The target is an Hpt domain-containing protein from Candidatus Kryptonium thompsoni.

Target sequence: MGDIPADEWKKLIKFFIDTAEEKVNQMKKALETKDLKVIQLYAHQLKGSGEAFGFQEITEISELIEQKCILDSCSDDELCKMIQKLSDTIEKFKSRYIN

Starting antibody Fv, with its heavy (HC) and light (LC) chains each numbered sequentially: VH: QVQLVQSGAEVKKPGASVKVSCKASGYTFDDLVISWVRQAPGQGLEWMGVIVSPLAQLYAQKLQGRVTMTTDTSTSTAYMELRSLRSDDTAVYYCARLVRMTLDVWGQGTTVTVSS VL: DIQMTQSPSSLSASVGDRVTITCRASEDINNALSWYQQKPGKAPKLLIYASSKLQTGVPSRFSGSGSGTDFTLTISSLQPEDFATYYCQQYFSLFTFGQGTKLEIK

Every structure and outcome here was computed, and nothing said about binding comes from a measurement.

Round 1 changed HC Val52 to Trp and HC Leu58 to Phe, both in CDR-H2. The valine had rested against the target's Leu12, Phe15 and Phe53, and the leucine against its Trp9 and Leu12. The design ranked worse. HC Trp52 added the target's Phe16 and Ser49, but HC Phe58 lost Trp9 and HC Pro54 left Phe15. Two large rings together may have fitted the loop poorly to this helix.

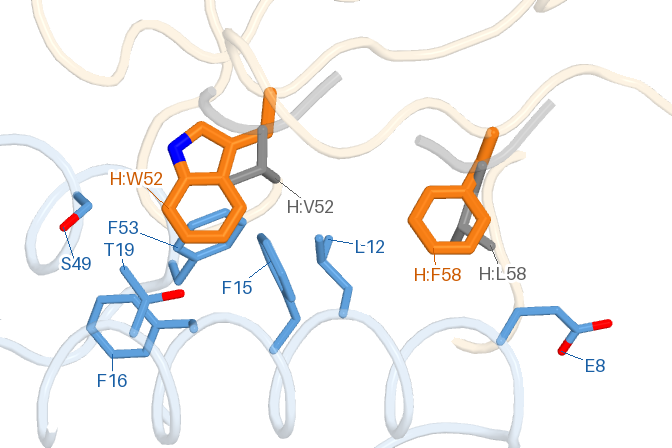
HC Val52 to Trp and HC Leu58 to Phe near target Leu12, Phe15 and Phe53, with old side chains gray, new ones orange and target residues blue. Only one of the repeated predictions is pictured each time, with dashes for its possible hydrogen bonds; some don't hold up in repeat predictions, and the text doesn't count them.

Round 2 tried HC Leu98 to Glu and HC Arg100 to His in CDR-H3. The leucine had touched the target's Ala52, while the arginine had made backbone hydrogen bonds with Glu51 and Ala52. This pair ranked far worse. No reliable binding pose emerged, so there were no new contacts to read. A charge beside a nonpolar patch was one plausible cause.

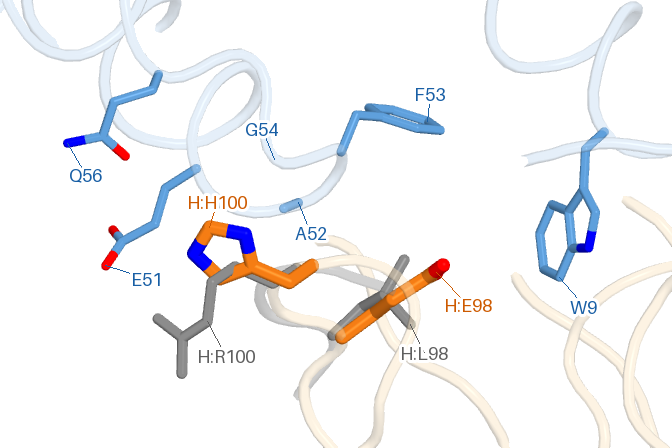
HC Leu98 to Glu and HC Arg100 to His, with target Trp9, Glu51, Ala52 and Phe53.

Round 3 combined HC Ser53 to Gly, at a residue that grazed the target's Phe15, with HC Leu98 to Pro, beside the target's Ala52. The ranking became far worse. The glycine held no consistent contact, the proline only brushed Ala52, and HC Pro54 lost Phe15. Glycine loosens a backbone and proline constrains it, so either could have distorted its loop.

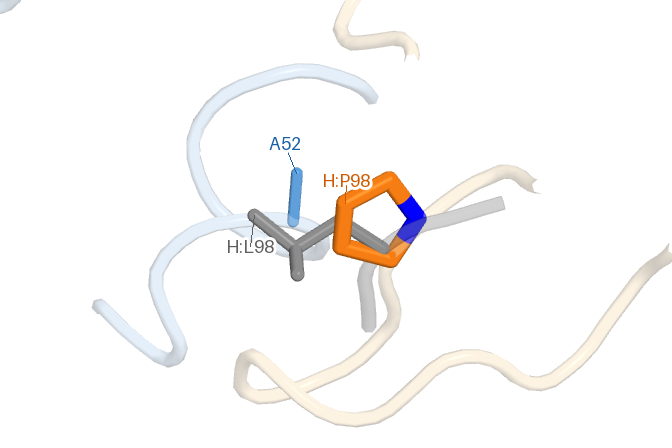
HC Leu98 to Pro beside target Ala52.

Round 4 changed LC Ser93 to Met and LC Phe95 to Val in CDR-L3. The serine had hydrogen-bonded to the target's Glu8, and the phenylalanine had lain against its Trp9. The result ranked worse. Methionine touched the target's Ala6 but gave up the hydrogen bond, and valine, probably too short, scarcely reached Trp9.

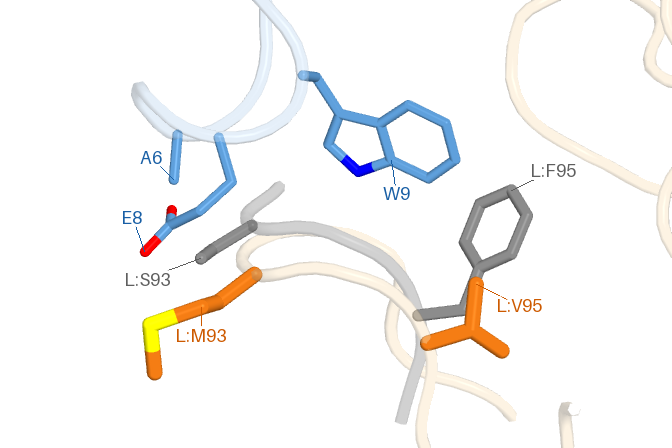
LC Ser93 to Met and LC Phe95 to Val, with target Ala6, Glu8 and Trp9.

Round 5 paired HC Arg100 to Phe with LC Phe92 to Leu. The arginine's backbone had bonded to the target's Glu51 and Ala52, and the phenylalanine had touched target Ala6 while its backbone bonded to Trp9. The variant ranked worse than the incumbent. Those bonds all survived, and HC Phe100 added packing on the target's Glu51 and Gly54. LC Leu92 lost Ala6, however, suggesting that the ring there had been useful.

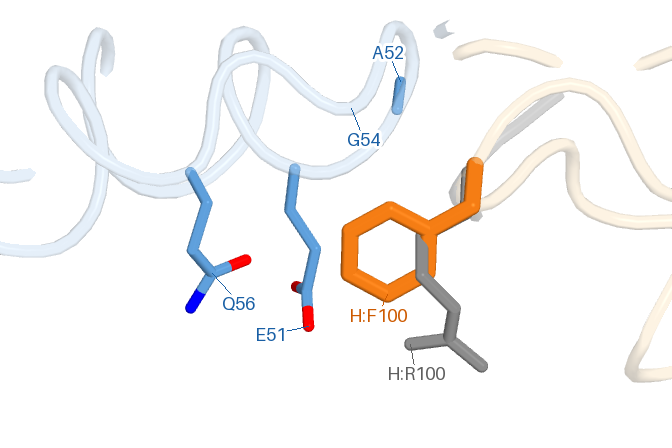
HC Arg100 to Phe near target Glu51, Ala52 and Gly54.

Round 6 changed HC Leu98 to Met and, in CDR-L1, LC Ala32 to Met. The leucine had touched only the target's Ala52, and the alanine had no lasting contact. The design ranked better and became the incumbent. HC Met98 reached the target's Trp9, Ala52 and Phe53, and LC Met32 lay across its Asp3, Ile4 and Pro5. HC Arg100 also gained target Gly54, and HC Met101 gained Pro5. Both long, flexible side chains probably filled unused space, though their shares could not be separated.

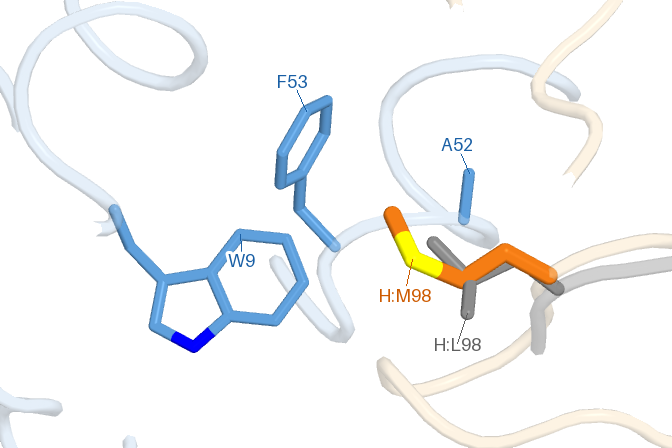
HC Leu98 to Met, with target Trp9, Ala52 and Phe53.

Round 7 tried LC Phe92 to Met and LC Leu94 to Gly. In the incumbent, the phenylalanine had packed against the target's Pro5 and Ala6, with a backbone bond to Ala6, and the leucine against its Glu8 and Trp9. These substitutions ranked far worse. Both new residues made only glancing contact, and LC Met32 lost target Pro5. Removing so much nonpolar bulk likely loosened the light chain's hold.

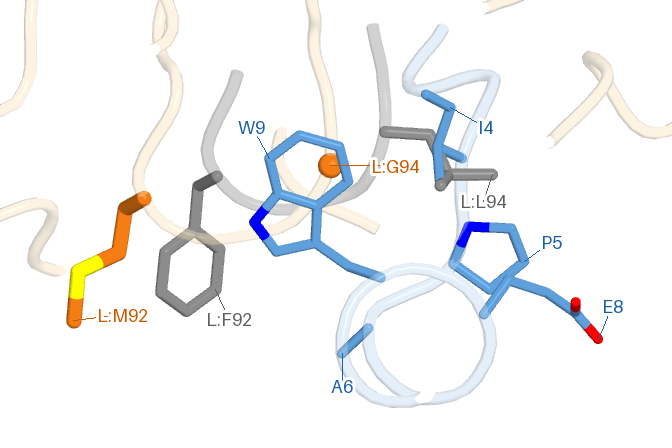
LC Phe92 to Met and LC Leu94 to Gly, with target Pro5, Ala6, Glu8 and Trp9.

Round 8 changed LC Phe92 to Tyr and LC Phe95 to Tyr. The first ring had covered the target's Pro5 and Ala6, the second its Trp9. Ranking better, this design became the incumbent. Both tyrosines kept that packing, and LC Tyr92 added a backbone bond to Trp9, although HC Asp31 lost a salt bridge to target Lys23. Keeping the rings probably preserved the fit, but the contacts showed no clear role for the hydroxyls.

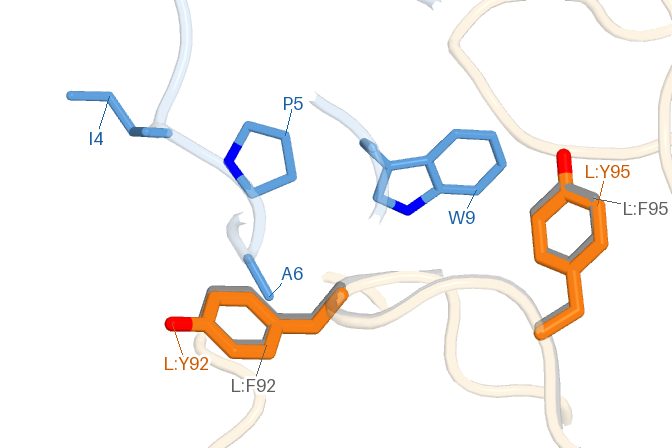
LC Phe92 to Tyr and LC Phe95 to Tyr, with target Pro5, Ala6 and Trp9.

Round 9 tested HC Asp31 to Glu in CDR-H1 and LC Asn30 to His in CDR-L1. The aspartate had touched the target's Gly48, and the asparagine had skimmed its Asp3 and Ile4. The ranking barely moved, so the incumbent stayed. The longer glutamate formed a salt bridge with target Lys23 and touched Gln45, while the histidine met Asp3. Such peripheral contacts may have offered little over contact with water.

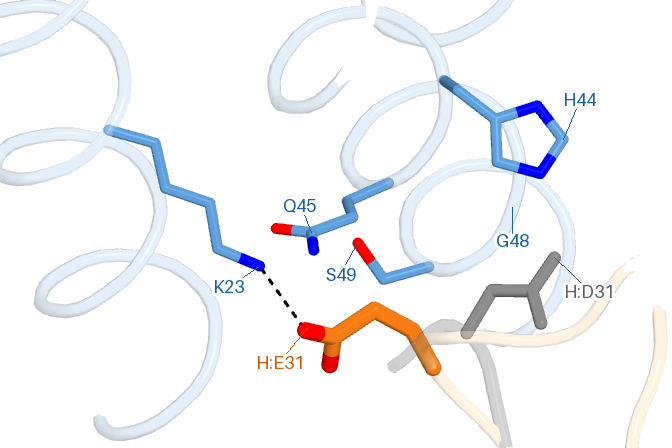
HC Asp31 to Glu near target Lys23, Gln45 and Gly48.

Round 10 changed HC Val52 to Tyr and HC Ala56 to Ile. Both old residues had touched the target's Phe15, and the valine also its Leu12. The design ranked about level and was not kept. The tyrosine added the target's Phe16 and Phe53, and the isoleucine its Lys11 and Leu12. HC Gln57 lost a backbone bond to Lys11 and HC Pro54 left Phe15, which perhaps offset the extra packing.

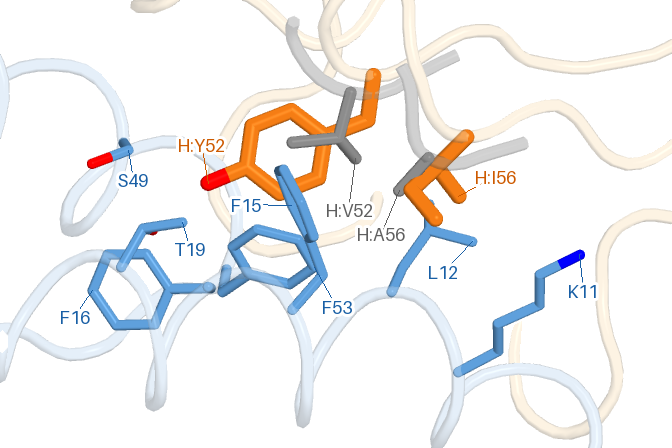
HC Val52 to Tyr and HC Ala56 to Ile, with target Lys11, Leu12, Phe15, Phe16 and Phe53.

Round 11 tried HC Thr28 to Ser and HC Gln57 to Thr. The threonine had touched the target's His44, and the glutamine's backbone had bonded to its Lys11. Little changed in the ranking, and the incumbent stood. The serine lost His44, apparently a dispensable contact. HC Thr57 kept the Lys11 bond, as might be expected of one made by the main chain.

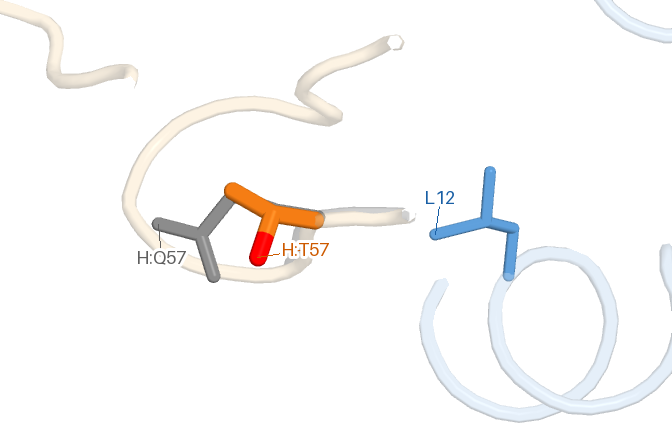
HC Gln57 to Thr near target Leu12.

Round 12 combined HC Thr28 to Asp, again beside the target's His44, with LC Ser93 to Arg, replacing a hydrogen-bond partner of target Glu8. It ranked much like the incumbent, which remained. The aspartate hardly touched His44, while the arginine packed against the target's Ala6 and Glu8 and formed a salt bridge with Glu8. Either polar partner seemed to serve that glutamate.

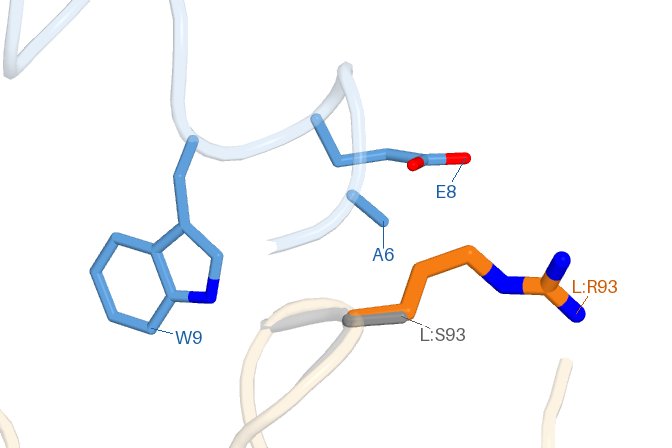
LC Ser93 to Arg, with target Ala6, Glu8 and Trp9.

Round 13 changed HC Val52 to Glu and HC Leu58 to Ile. The valine had touched the target's Leu12 and Phe15, and the leucine its Lys11 and Leu12. The pair ranked better and gave a new incumbent. The glutamate extended its packing to target Phe16 and Phe53 and hydrogen-bonded to the Phe16 backbone, while the isoleucine kept only Leu12. HC Ser53 and HC Leu55 replaced HC Pro54 against target Phe15. The new bond may have helped a charge settle among nonpolar residues, but neither substitution was tested alone.

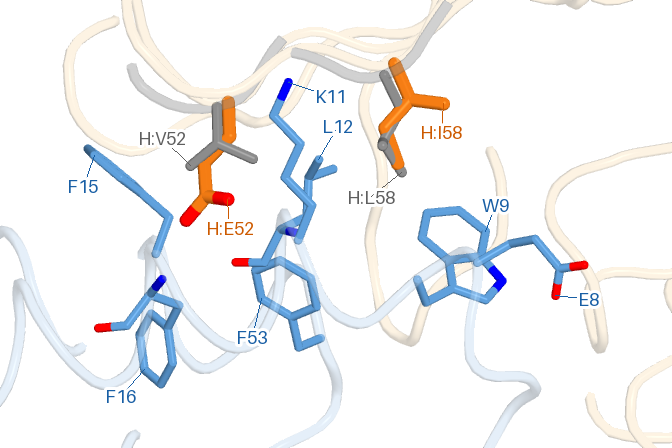
HC Val52 to Glu and HC Leu58 to Ile, with target Leu12, Phe15, Phe16 and Phe53.

Round 14 tried HC Glu52 to Tyr and HC Leu55 to Gly. The glutamate had sat among the target's Leu12, Phe15, Phe16 and Phe53, bonded to Phe16, and the leucine had lain on Phe15. The ranking was essentially unchanged, leaving the incumbent in place. Tyrosine kept the packing and added target Ser49 but lost the bond, and glycine nearly let go of Phe15. The glutamate's hydrogen bond therefore looked replaceable.

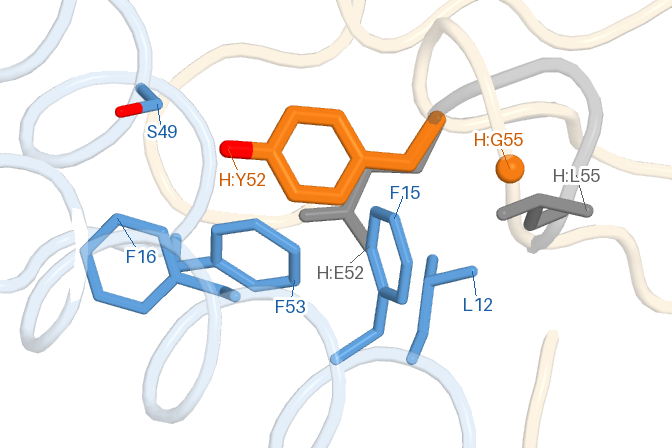
HC Glu52 to Tyr and HC Leu55 to Gly, with target Leu12, Phe15, Phe16, Ser49 and Phe53.

Round 15 changed HC Val50 to Phe and HC Met101 to Glu. The valine had touched the target's Leu12, and the methionine had packed against its Pro5, Trp9 and Phe53, with a backbone bond to Ala52. This design ranked far worse. The antibody moved to a different pose, with HC Phe50 on the target's Ile70 and Leu71 and HC Glu101 in a salt bridge with its Lys68. Crowding or a buried charge had probably made the original site unfavorable.

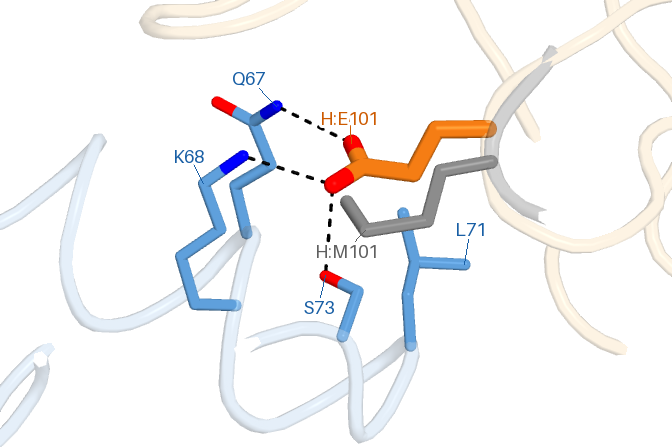
HC Met101 to Glu near target Gln67, Lys68, Leu71 and Ser73, with the old binder laid onto the new pose.

Round 16 paired HC Asp31 to Leu with LC Tyr92 to Leu. The aspartate had touched the target's Gln45, and the tyrosine had covered its Pro5 and Ala6. A worse ranking followed. HC Leu31 found no stable contact, and LC Leu92 kept its backbone bonds and Pro5 but no longer packed against Ala6. As in round 5, losing the ring was a plausible cause, though the aspartate may also have mattered.

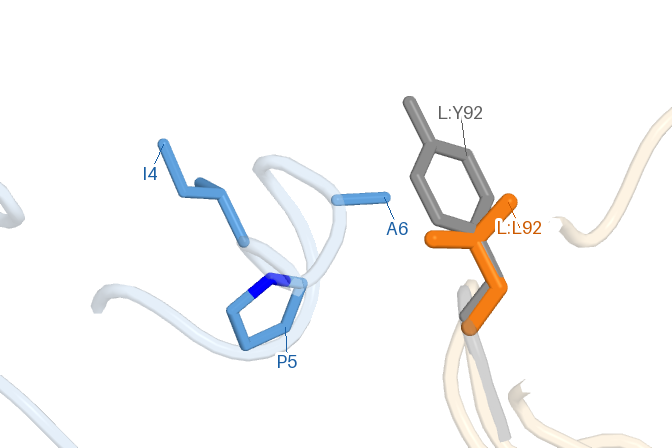
LC Tyr92 to Leu, with target Ile4, Pro5 and Ala6.

Round 17 tested LC Met32 to Ile and LC Leu94 to Val. The methionine had touched the target's Asp3 and Pro5, and the leucine its Glu8 and Trp9. The variant ranked worse. Isoleucine kept only Asp3 and valine only Trp9, suggesting that these shorter, beta-branched side chains lacked the reach.

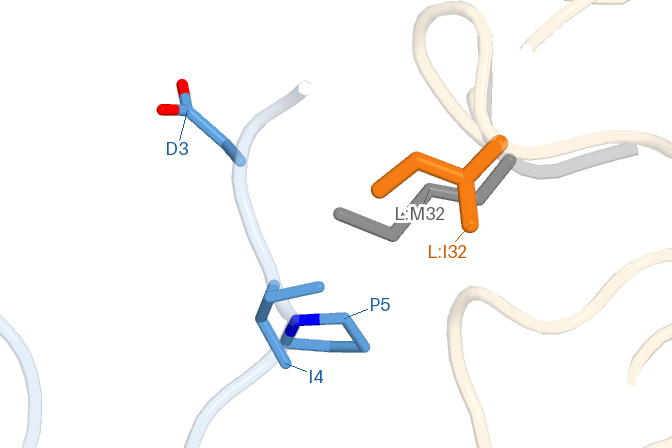
LC Met32 to Ile, with target Asp3, Ile4 and Pro5.

Round 18 changed LC Asn31 to Ala and LC Tyr95 to Met. The asparagine had just brushed the target's Asp3, and the tyrosine had rested on its Trp9. The design ranked on a par with the incumbent and was not adopted. Alanine still grazed Asp3, and methionine kept Trp9. Given valine's weak contact in round 4, LC position 95 seemed to need length more than a ring.

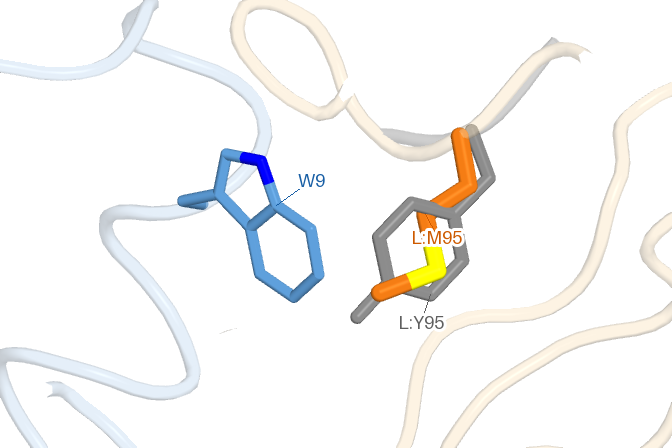
LC Tyr95 to Met beside target Trp9.

The best design overall came from round 13. It carried HC Val52 to Glu, HC Leu58 to Ile, HC Leu98 to Met, LC Ala32 to Met, LC Phe92 to Tyr and LC Phe95 to Tyr. It ranked far better than the start, and its interface was predicted with confidence.

Its sequence: VH: QVQLVQSGAEVKKPGASVKVSCKASGYTFDDLVISWVRQAPGQGLEWMGVIESPLAQIYAQKLQGRVTMTTDTSTSTAYMELRSLRSDDTAVYYCARMVRMTLDVWGQGTTVTVSS VL: DIQMTQSPSSLSASVGDRVTITCRASEDINNMLSWYQQKPGKAPKLLIYASSKLQTGVPSRFSGSGSGTDFTLTISSLQPEDFATYYCQQYYSLYTFGQGTKLEIK

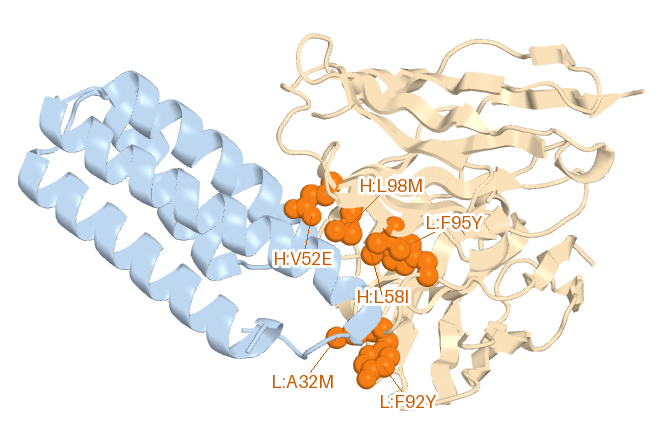
The whole final complex, with the target pale blue, the binder pale orange and side chains that differ from the start as orange spheres.

The predictions favored close nonpolar packing around the target's Pro5, Trp9, Leu12, Phe15, Ala52 and Phe53. That meant methionine at HC positions 98 and 101 and LC position 32, an aromatic ring at LC position 92, leucine at LC position 94, and a ring or methionine at LC position 95. HC position 52 accepted glutamate or tyrosine reaching toward target Phe16, alongside isoleucine at HC position 58. Backbone hydrogen bonds from CDR-H3 to the target's Glu51 and Ala52, and from CDR-L3 to its Ala6 and Trp9, supported this core. Serine or arginine suited LC position 93 opposite target Glu8, while added salt bridges at the rim brought no evident gain.

Because substitutions always came in pairs, the cautions are inferences. The predictions disfavored designs with glutamate at HC position 98 or 101, proline at HC position 98, phenylalanine at HC position 50, or large rings at HC positions 52 and 58 together. They also disfavored losing the ring at LC position 92, or placing side chains too short to reach the target at LC positions 32, 94 and 95.